# Designing a nanobody against a PadR family regulator

The target is a PadR family transcriptional regulator from Micrococcales.

Target sequence: MNMRFPFSLGVKHRLSGHVMIEPMKEPGALREWQRGVLSPGVLATLADGAAHGYAIAQYLQHMGIGSLKVGILYPVLNRLEADGLVNSHWSEGDRGPGKKVFEITVLGSQQLQSMREEWPRFATAVANLLDADVARPQN

Starting nanobody, numbered sequentially along the chain: QVQLQESGGGLVQAGGSLRLSCAASGNIFSLMIMGWYRQAPGKEREFVAGILGRRTQYADSVKGRFTISRDNAKNTVYLQMNSLKPEDTAVYYCAAYRIDLDKDYWGQGTQVTVSS

The predicted pose of the binder on its target:
Amino acid sequence: MNMRFPFSLGVKHRLSGHVMIEPMKEPGALREWQRGVLSPGVLATLADGAAHGYAIAQYLQHMGIGSLKVGILYPVLNRLEADGLVNSHWSEGDRGPGKKVFEITVLGSQQLQSMREEWPRFATAVANLLDADVARPQN
Amino acid sequence: QVQLQESGGGLVQAGGSLRLSCAASGNIFSLMIMGWYRQAPGKEREFVAGILGRRTQYADSVKGRFTISRDNAKNTVYLQMNSLKPEDTAVYYCAAYRIDLDKDYWGQGTQVTVSS
């Protein structure tokens, strides 16, 4: 039997040290940080492709945002839809949470671009407040 | 369904460079973990490099010498291999994991041979 992504990319058992992109460790304050960045995080995910909520949560976890509970993610998605930043539709023949597919709108893409332009300065300010070295942001 | 086709393998002298390409068919490149594995004769297949969005990860044996990158417009992922050593000789496989389907896909492999 050929191994697929047994320990590097697979998520069957969350295999430490062998996943291709290891999830970041969750510190005690991470939930508050998650809530603060879910809007830009969701928009960035959907700019990469339309997705249902489970896929969005898994993508964000792999990107280092941490594990997300459904009860935290869906209110953000619903608000973004109400603000016109994403659209949704049900997958063919299906109804219910997790099968509703979201996609970014033109307005959502514009908002995301503004967030991308502003983020480096904001991230640097937070790092300075926390006495943390952030190696990469320009400016 | 996702199909992966590697190219760019070949014979190169030690110290040389080579760039592998993996063309993916399908419309989900952005929500896929993409990567490269390699298998030398008589050895187990081993992880080389992976990419998800803008995050990358490398095996220790290739850090600083290999670079994974992606071009979403071309549905293609690349492995730039510099400072090649005979120990890098292997069949290199492109691999993809579709997060939304919990499914993985493998290419057929491309041979890289590094002569001393």

All structures and binding changes here are computed predictions, not laboratory measurements.

## Lys103Arg

What does Lys103Arg in the binder's CDR3 do? It is predicted to be harmless but no help. The positive charge stays, and neither version docks convincingly, so the starting design remains the current lead.

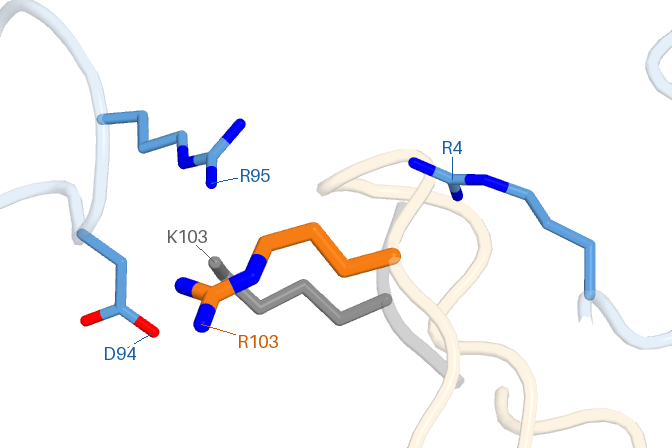
Lys103Arg with target Arg4, Asp94 and Arg95; close-ups show old side chains gray, new ones orange and target residues blue. Only one of the repeated predictions is pictured each time, with dashes for its possible hydrogen bonds; only those that persist from model to model count as bonds in the text.

## Ile33Leu and Leu52Lys

How does Ile33Leu in CDR1 fare alongside Leu52Lys in CDR2? The variant ranks lower and is dropped. With no reliable binding position, contacts cannot explain why, and neither swap can be singled out.

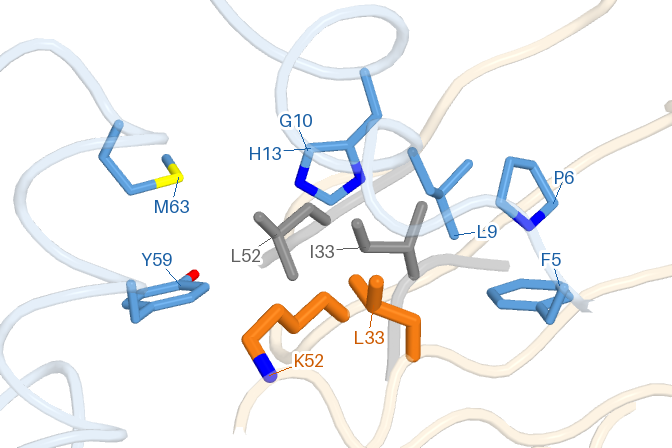
Ile33Leu and Leu52Lys with target Phe5, His13, Tyr59 and Met63.

## Gly35Asp

What follows from Gly35Asp in CDR1? This variant is expected to be a weaker binder and is discarded. An acid may be hard to fit where there was no side chain, but the docking is too uncertain to tell.

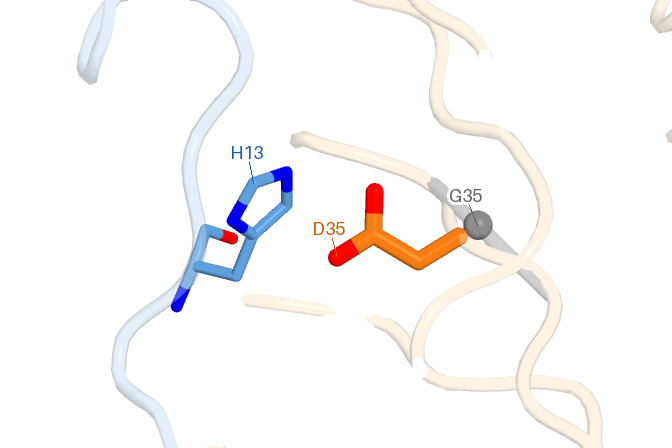
An overlay of Gly35Asp with target His13.

## Asp100Met

Does Asp100Met in CDR3 change the prediction? It is inferior by the score, so aspartate stays. A hydrophobic chain replaces a charge, but there are still no dependable contacts to interpret.

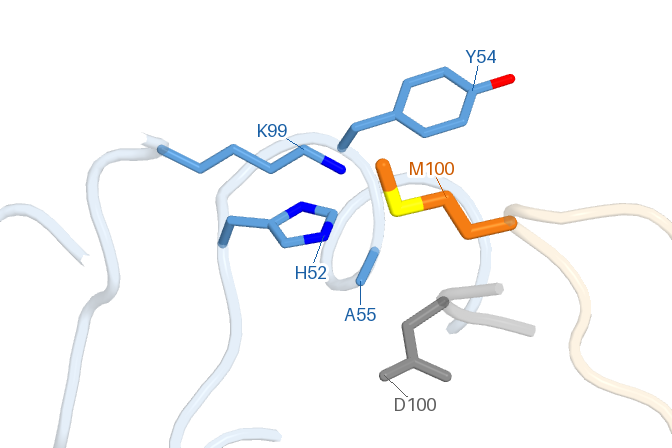
Asp100Met with target His52, Tyr54, Ala55 and Lys99.

## Ile51Val

What about Ile51Val in CDR2? It ranks about level and is not adopted. Removing one carbon leaves the binder's placement unresolved.

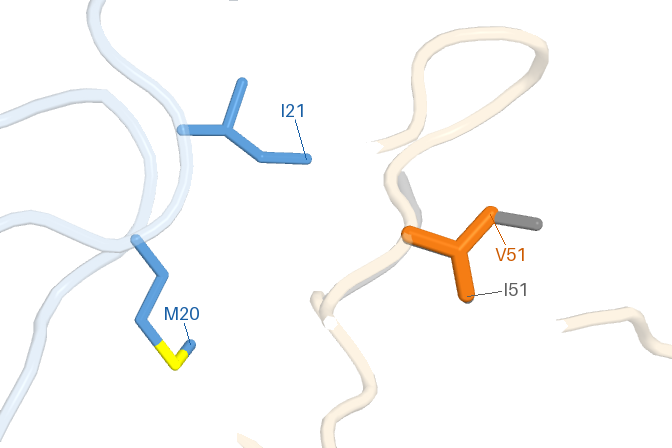
Ile51Val with target Met20 and Ile21.

## Ile99Phe and Leu101Glu

What happens when CDR3 takes both Ile99Phe and Leu101Glu? The variant ranks higher and becomes the current lead.

A credible pose now appears. Phe99 rests against the target's helical Gln58 and His62, while Glu101 only grazes target Arg95. The broad aromatic ring may help seat the loop, but the credit belongs to the pair.

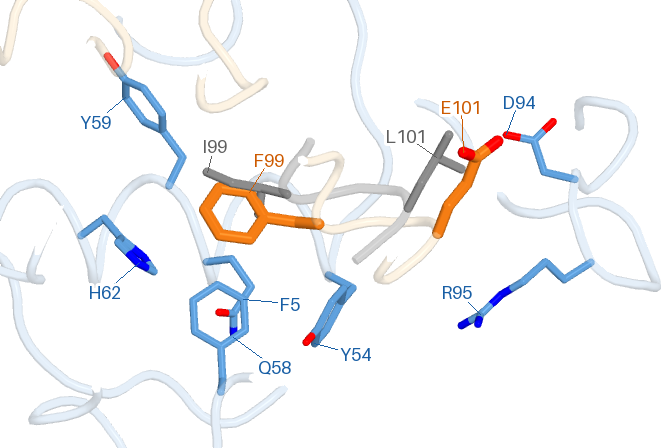
Ile99Phe and Leu101Glu with target Gln58, His62 and Arg95.

## Asp100Asn

How does Asp100Asn in CDR3 compare? This variant is expected to be a much stronger binder and takes over as the current lead.

Aspartate simply lay against target His52. Asparagine hydrogen-bonds to the backbone of target Ala50 and packs against Ala51, while its own backbone bonds to His52. The pose shifts, bringing binder Leu31 onto target Gly49 and binder Phe99 onto target Ala55. The amide probably suits this loop because it can donate a hydrogen bond to a backbone carbonyl, which neither aspartate nor methionine side chains can do.

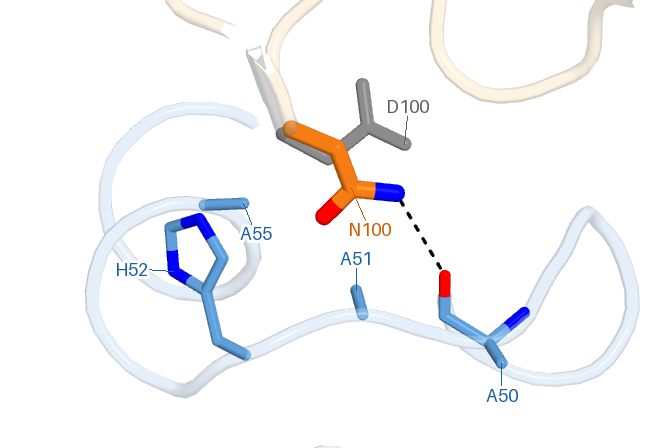
An overlay of Asp100Asn with target Ala50, Ala51, His52 and Ala55.

## Asp104Pro

What is the effect of Asp104Pro in CDR3? It is predicted to be very harmful and is rejected. Aspartate only brushed target Leu15, Ser16 and Gly17, yet with proline the binder has no reliable placement. Those faint contacts hardly explain the loss; proline's rigid ring may distort the loop.

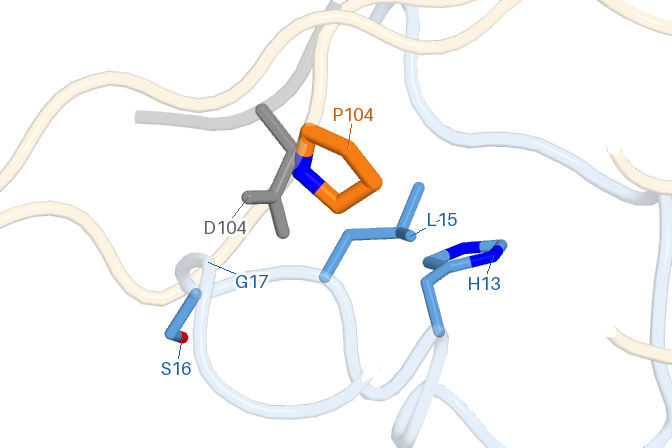
An overlay of Asp104Pro with target Leu15, Ser16 and Gly17.

## Ser30Gly

Where does Ser30Gly in CDR1 rank? It ranks lower, so serine stays.

Serine touches target Asp48 and hydrogen-bonds to its backbone, whereas glycine just skims Gly49 and Ala50. As the pose moves, binder Leu31 gains a backbone bond to target Ala50, but binder Leu52 loses target His62 and Met63, and binder Phe99 loses His62 too. The hydroxyl seems to help keep the wider interface aligned.

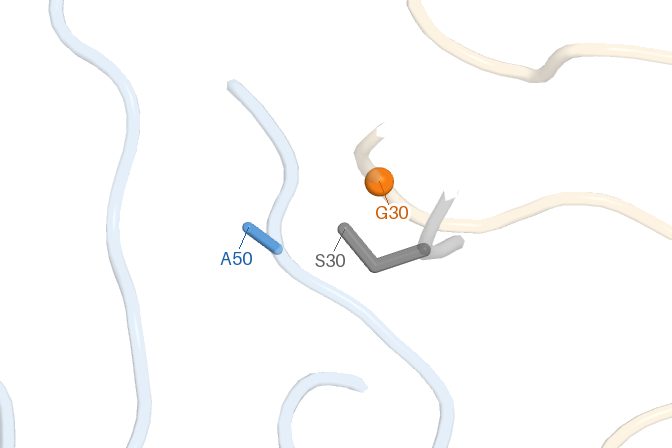
An overlay of Ser30Gly with target Ala50.

## Tyr97Trp

How does Tyr97Trp in CDR3 turn out? It is far inferior by the score and is dropped. Tyrosine packs against target Leu15 and Ser16; with tryptophan, no trustworthy pose remains. The double ring may be too bulky here.

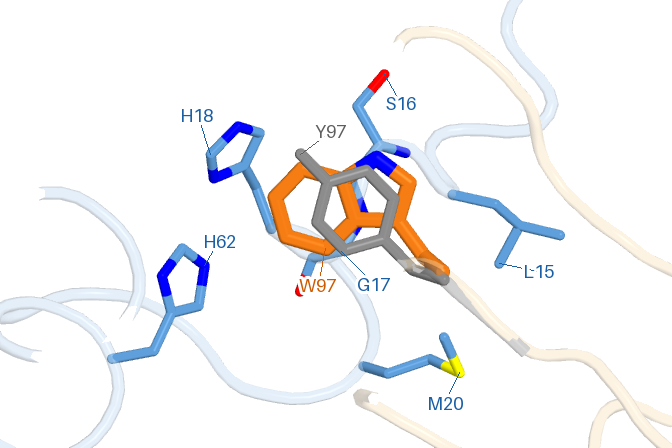
An overlay of Tyr97Trp with target Leu15, Ser16 and His18.

## Leu52Ile

Does Leu52Ile in CDR2 matter? It is predicted to be harmless, without a gain, and leucine stays. Both residues contact target Tyr59, His62 and Met63, and isoleucine adds Ile21 in a shifted pose. This largely hydrophobic patch apparently accepts either shape.

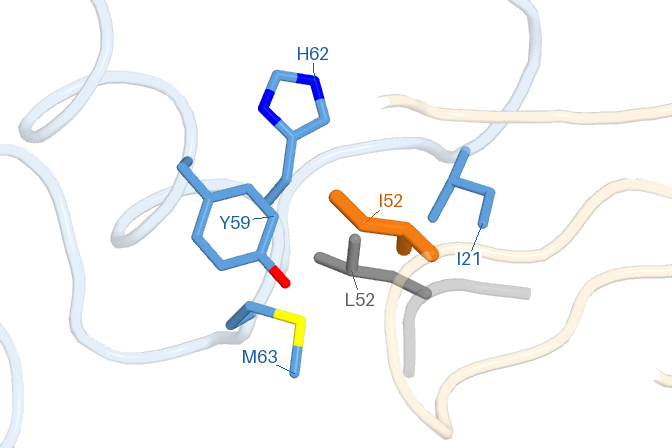
Leu52Ile with target Ile21, Tyr59, His62 and Met63.

## Leu31Asp

What comes of Leu31Asp in CDR1? The variant is expected to be a far weaker binder and is discarded. Leucine lies against target Asp48, Gly49 and Tyr59, while aspartate leaves the docking uncertain. It likely sacrifices hydrophobic packing and sets a negative charge beside Asp48.

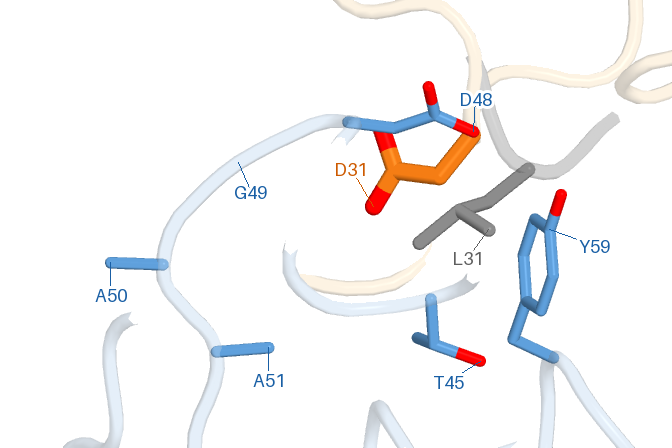
Leu31Asp with target Asp48, Gly49 and Tyr59.

## Gln57Lys and Glu101Leu

How do Gln57Lys in CDR2 and Glu101Leu in CDR3 fare together? They rank lower, and neither is kept.

Glutamine contacts target Ile21 and hydrogen-bonds to the backbone of Glu22. Lysine instead bonds to the backbone of target Pro6 and touches Pro6 and Phe7. The pose shifts, and binder Arg55 loses target Ile21. Position 101 has no lasting contact either way, so the CDR2 rearrangement is a plausible cause, though untested alone.

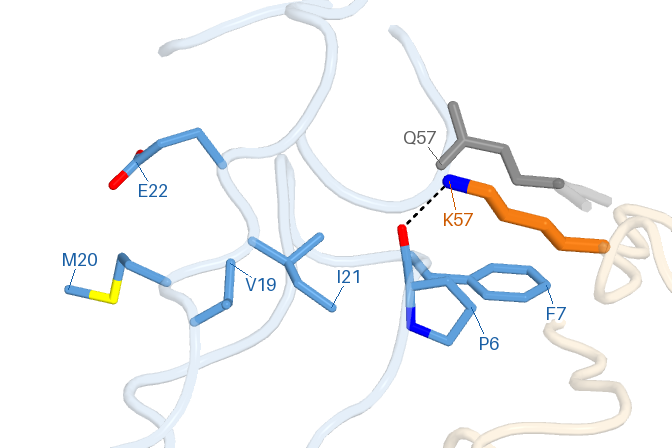
Gln57Lys with target Pro6, Phe7, Ile21 and Glu22.

## Gly53Lys

What does Gly53Lys do in CDR2? It is predicted to be helpful, and this variant becomes the current lead.

Glycine made no persistent contact. In an adjusted pose, lysine forms a salt bridge with target Asp48 and packs against Met63. These gains appear to outweigh any repulsion from nearby target Arg116.

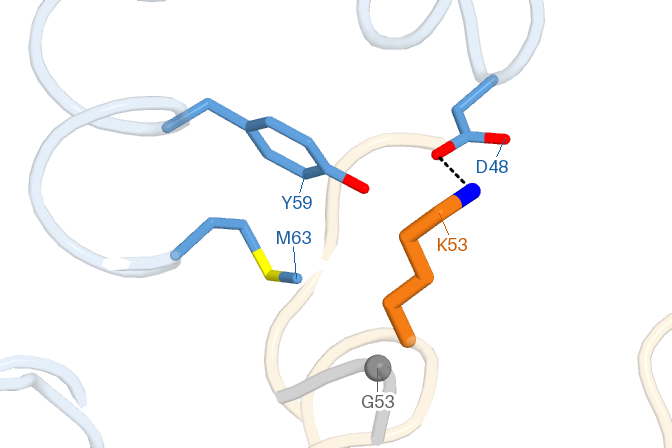
Gly53Lys with target Asp48, Tyr59 and Met63.

## Arg55Leu

How does Arg55Leu in CDR2 compare? It ranks about the same, so arginine stays. Arginine touches target Ile21 and Met63 and hydrogen-bonds to the backbone of His62. Leucine settles against target Val19, Met20 and Ile21, perhaps trading that bond for comparable hydrophobic contact.

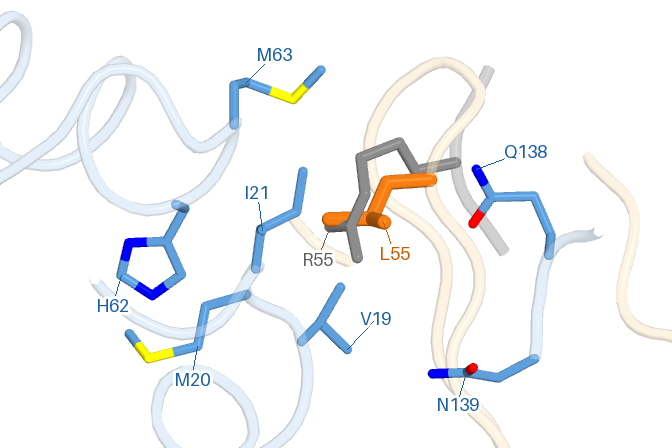
Arg55Leu with target Val19, Met20, Ile21, His62 and Met63.

## The resulting design

The best design carries Gly53Lys, Ile99Phe, Asp100Asn and Leu101Glu. It ranks far higher than the start and has a confidently predicted interface.

Final sequence: QVQLQESGGGLVQAGGSLRLSCAASGNIFSLMIMGWYRQAPGKEREFVAGILKRRTQYADSVKGRFTISRDNAKNTVYLQMNSLKPEDTAVYYCAAYRFNEDKDYWGQGTQVTVSS

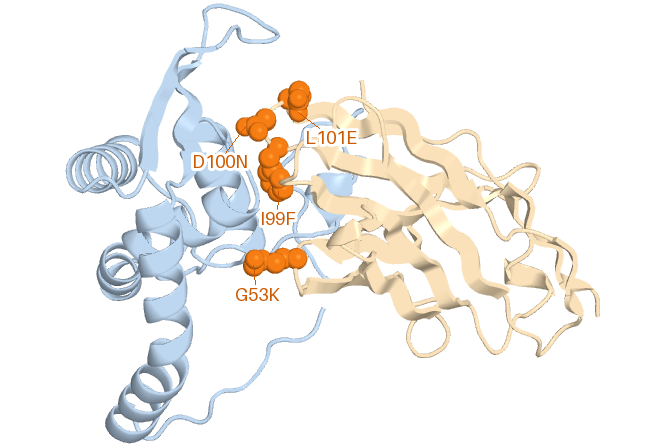
The final complex, with the target pale blue, the binder pale orange and side chains that differ from the start as orange spheres.

## What this target wants

Around target residues 48–52, the predictions favor an amide at binder position 100 and a hydroxyl at 30 for backbone hydrogen bonds, hydrophobic leucine at 31, and lysine at 53 to pair with Asp48. The target helix bearing Tyr59, His62 and Met63 is covered by binder Phe99 and by leucine or isoleucine at 52. Binder position 55 accepts arginine or leucine.

In the final model, binder Tyr97 packs against target residues 14–16, and binder Asp102 and Asp104 form salt bridges with target Arg14. Binder Ile33 and framework Tyr37 and Phe47 also meet target Leu15, though none was tested alone.

The predictions most strongly disfavor aspartate at binder position 31, tryptophan at 97 and proline at 104, and also argue against glycine at 30 and aspartate at 100.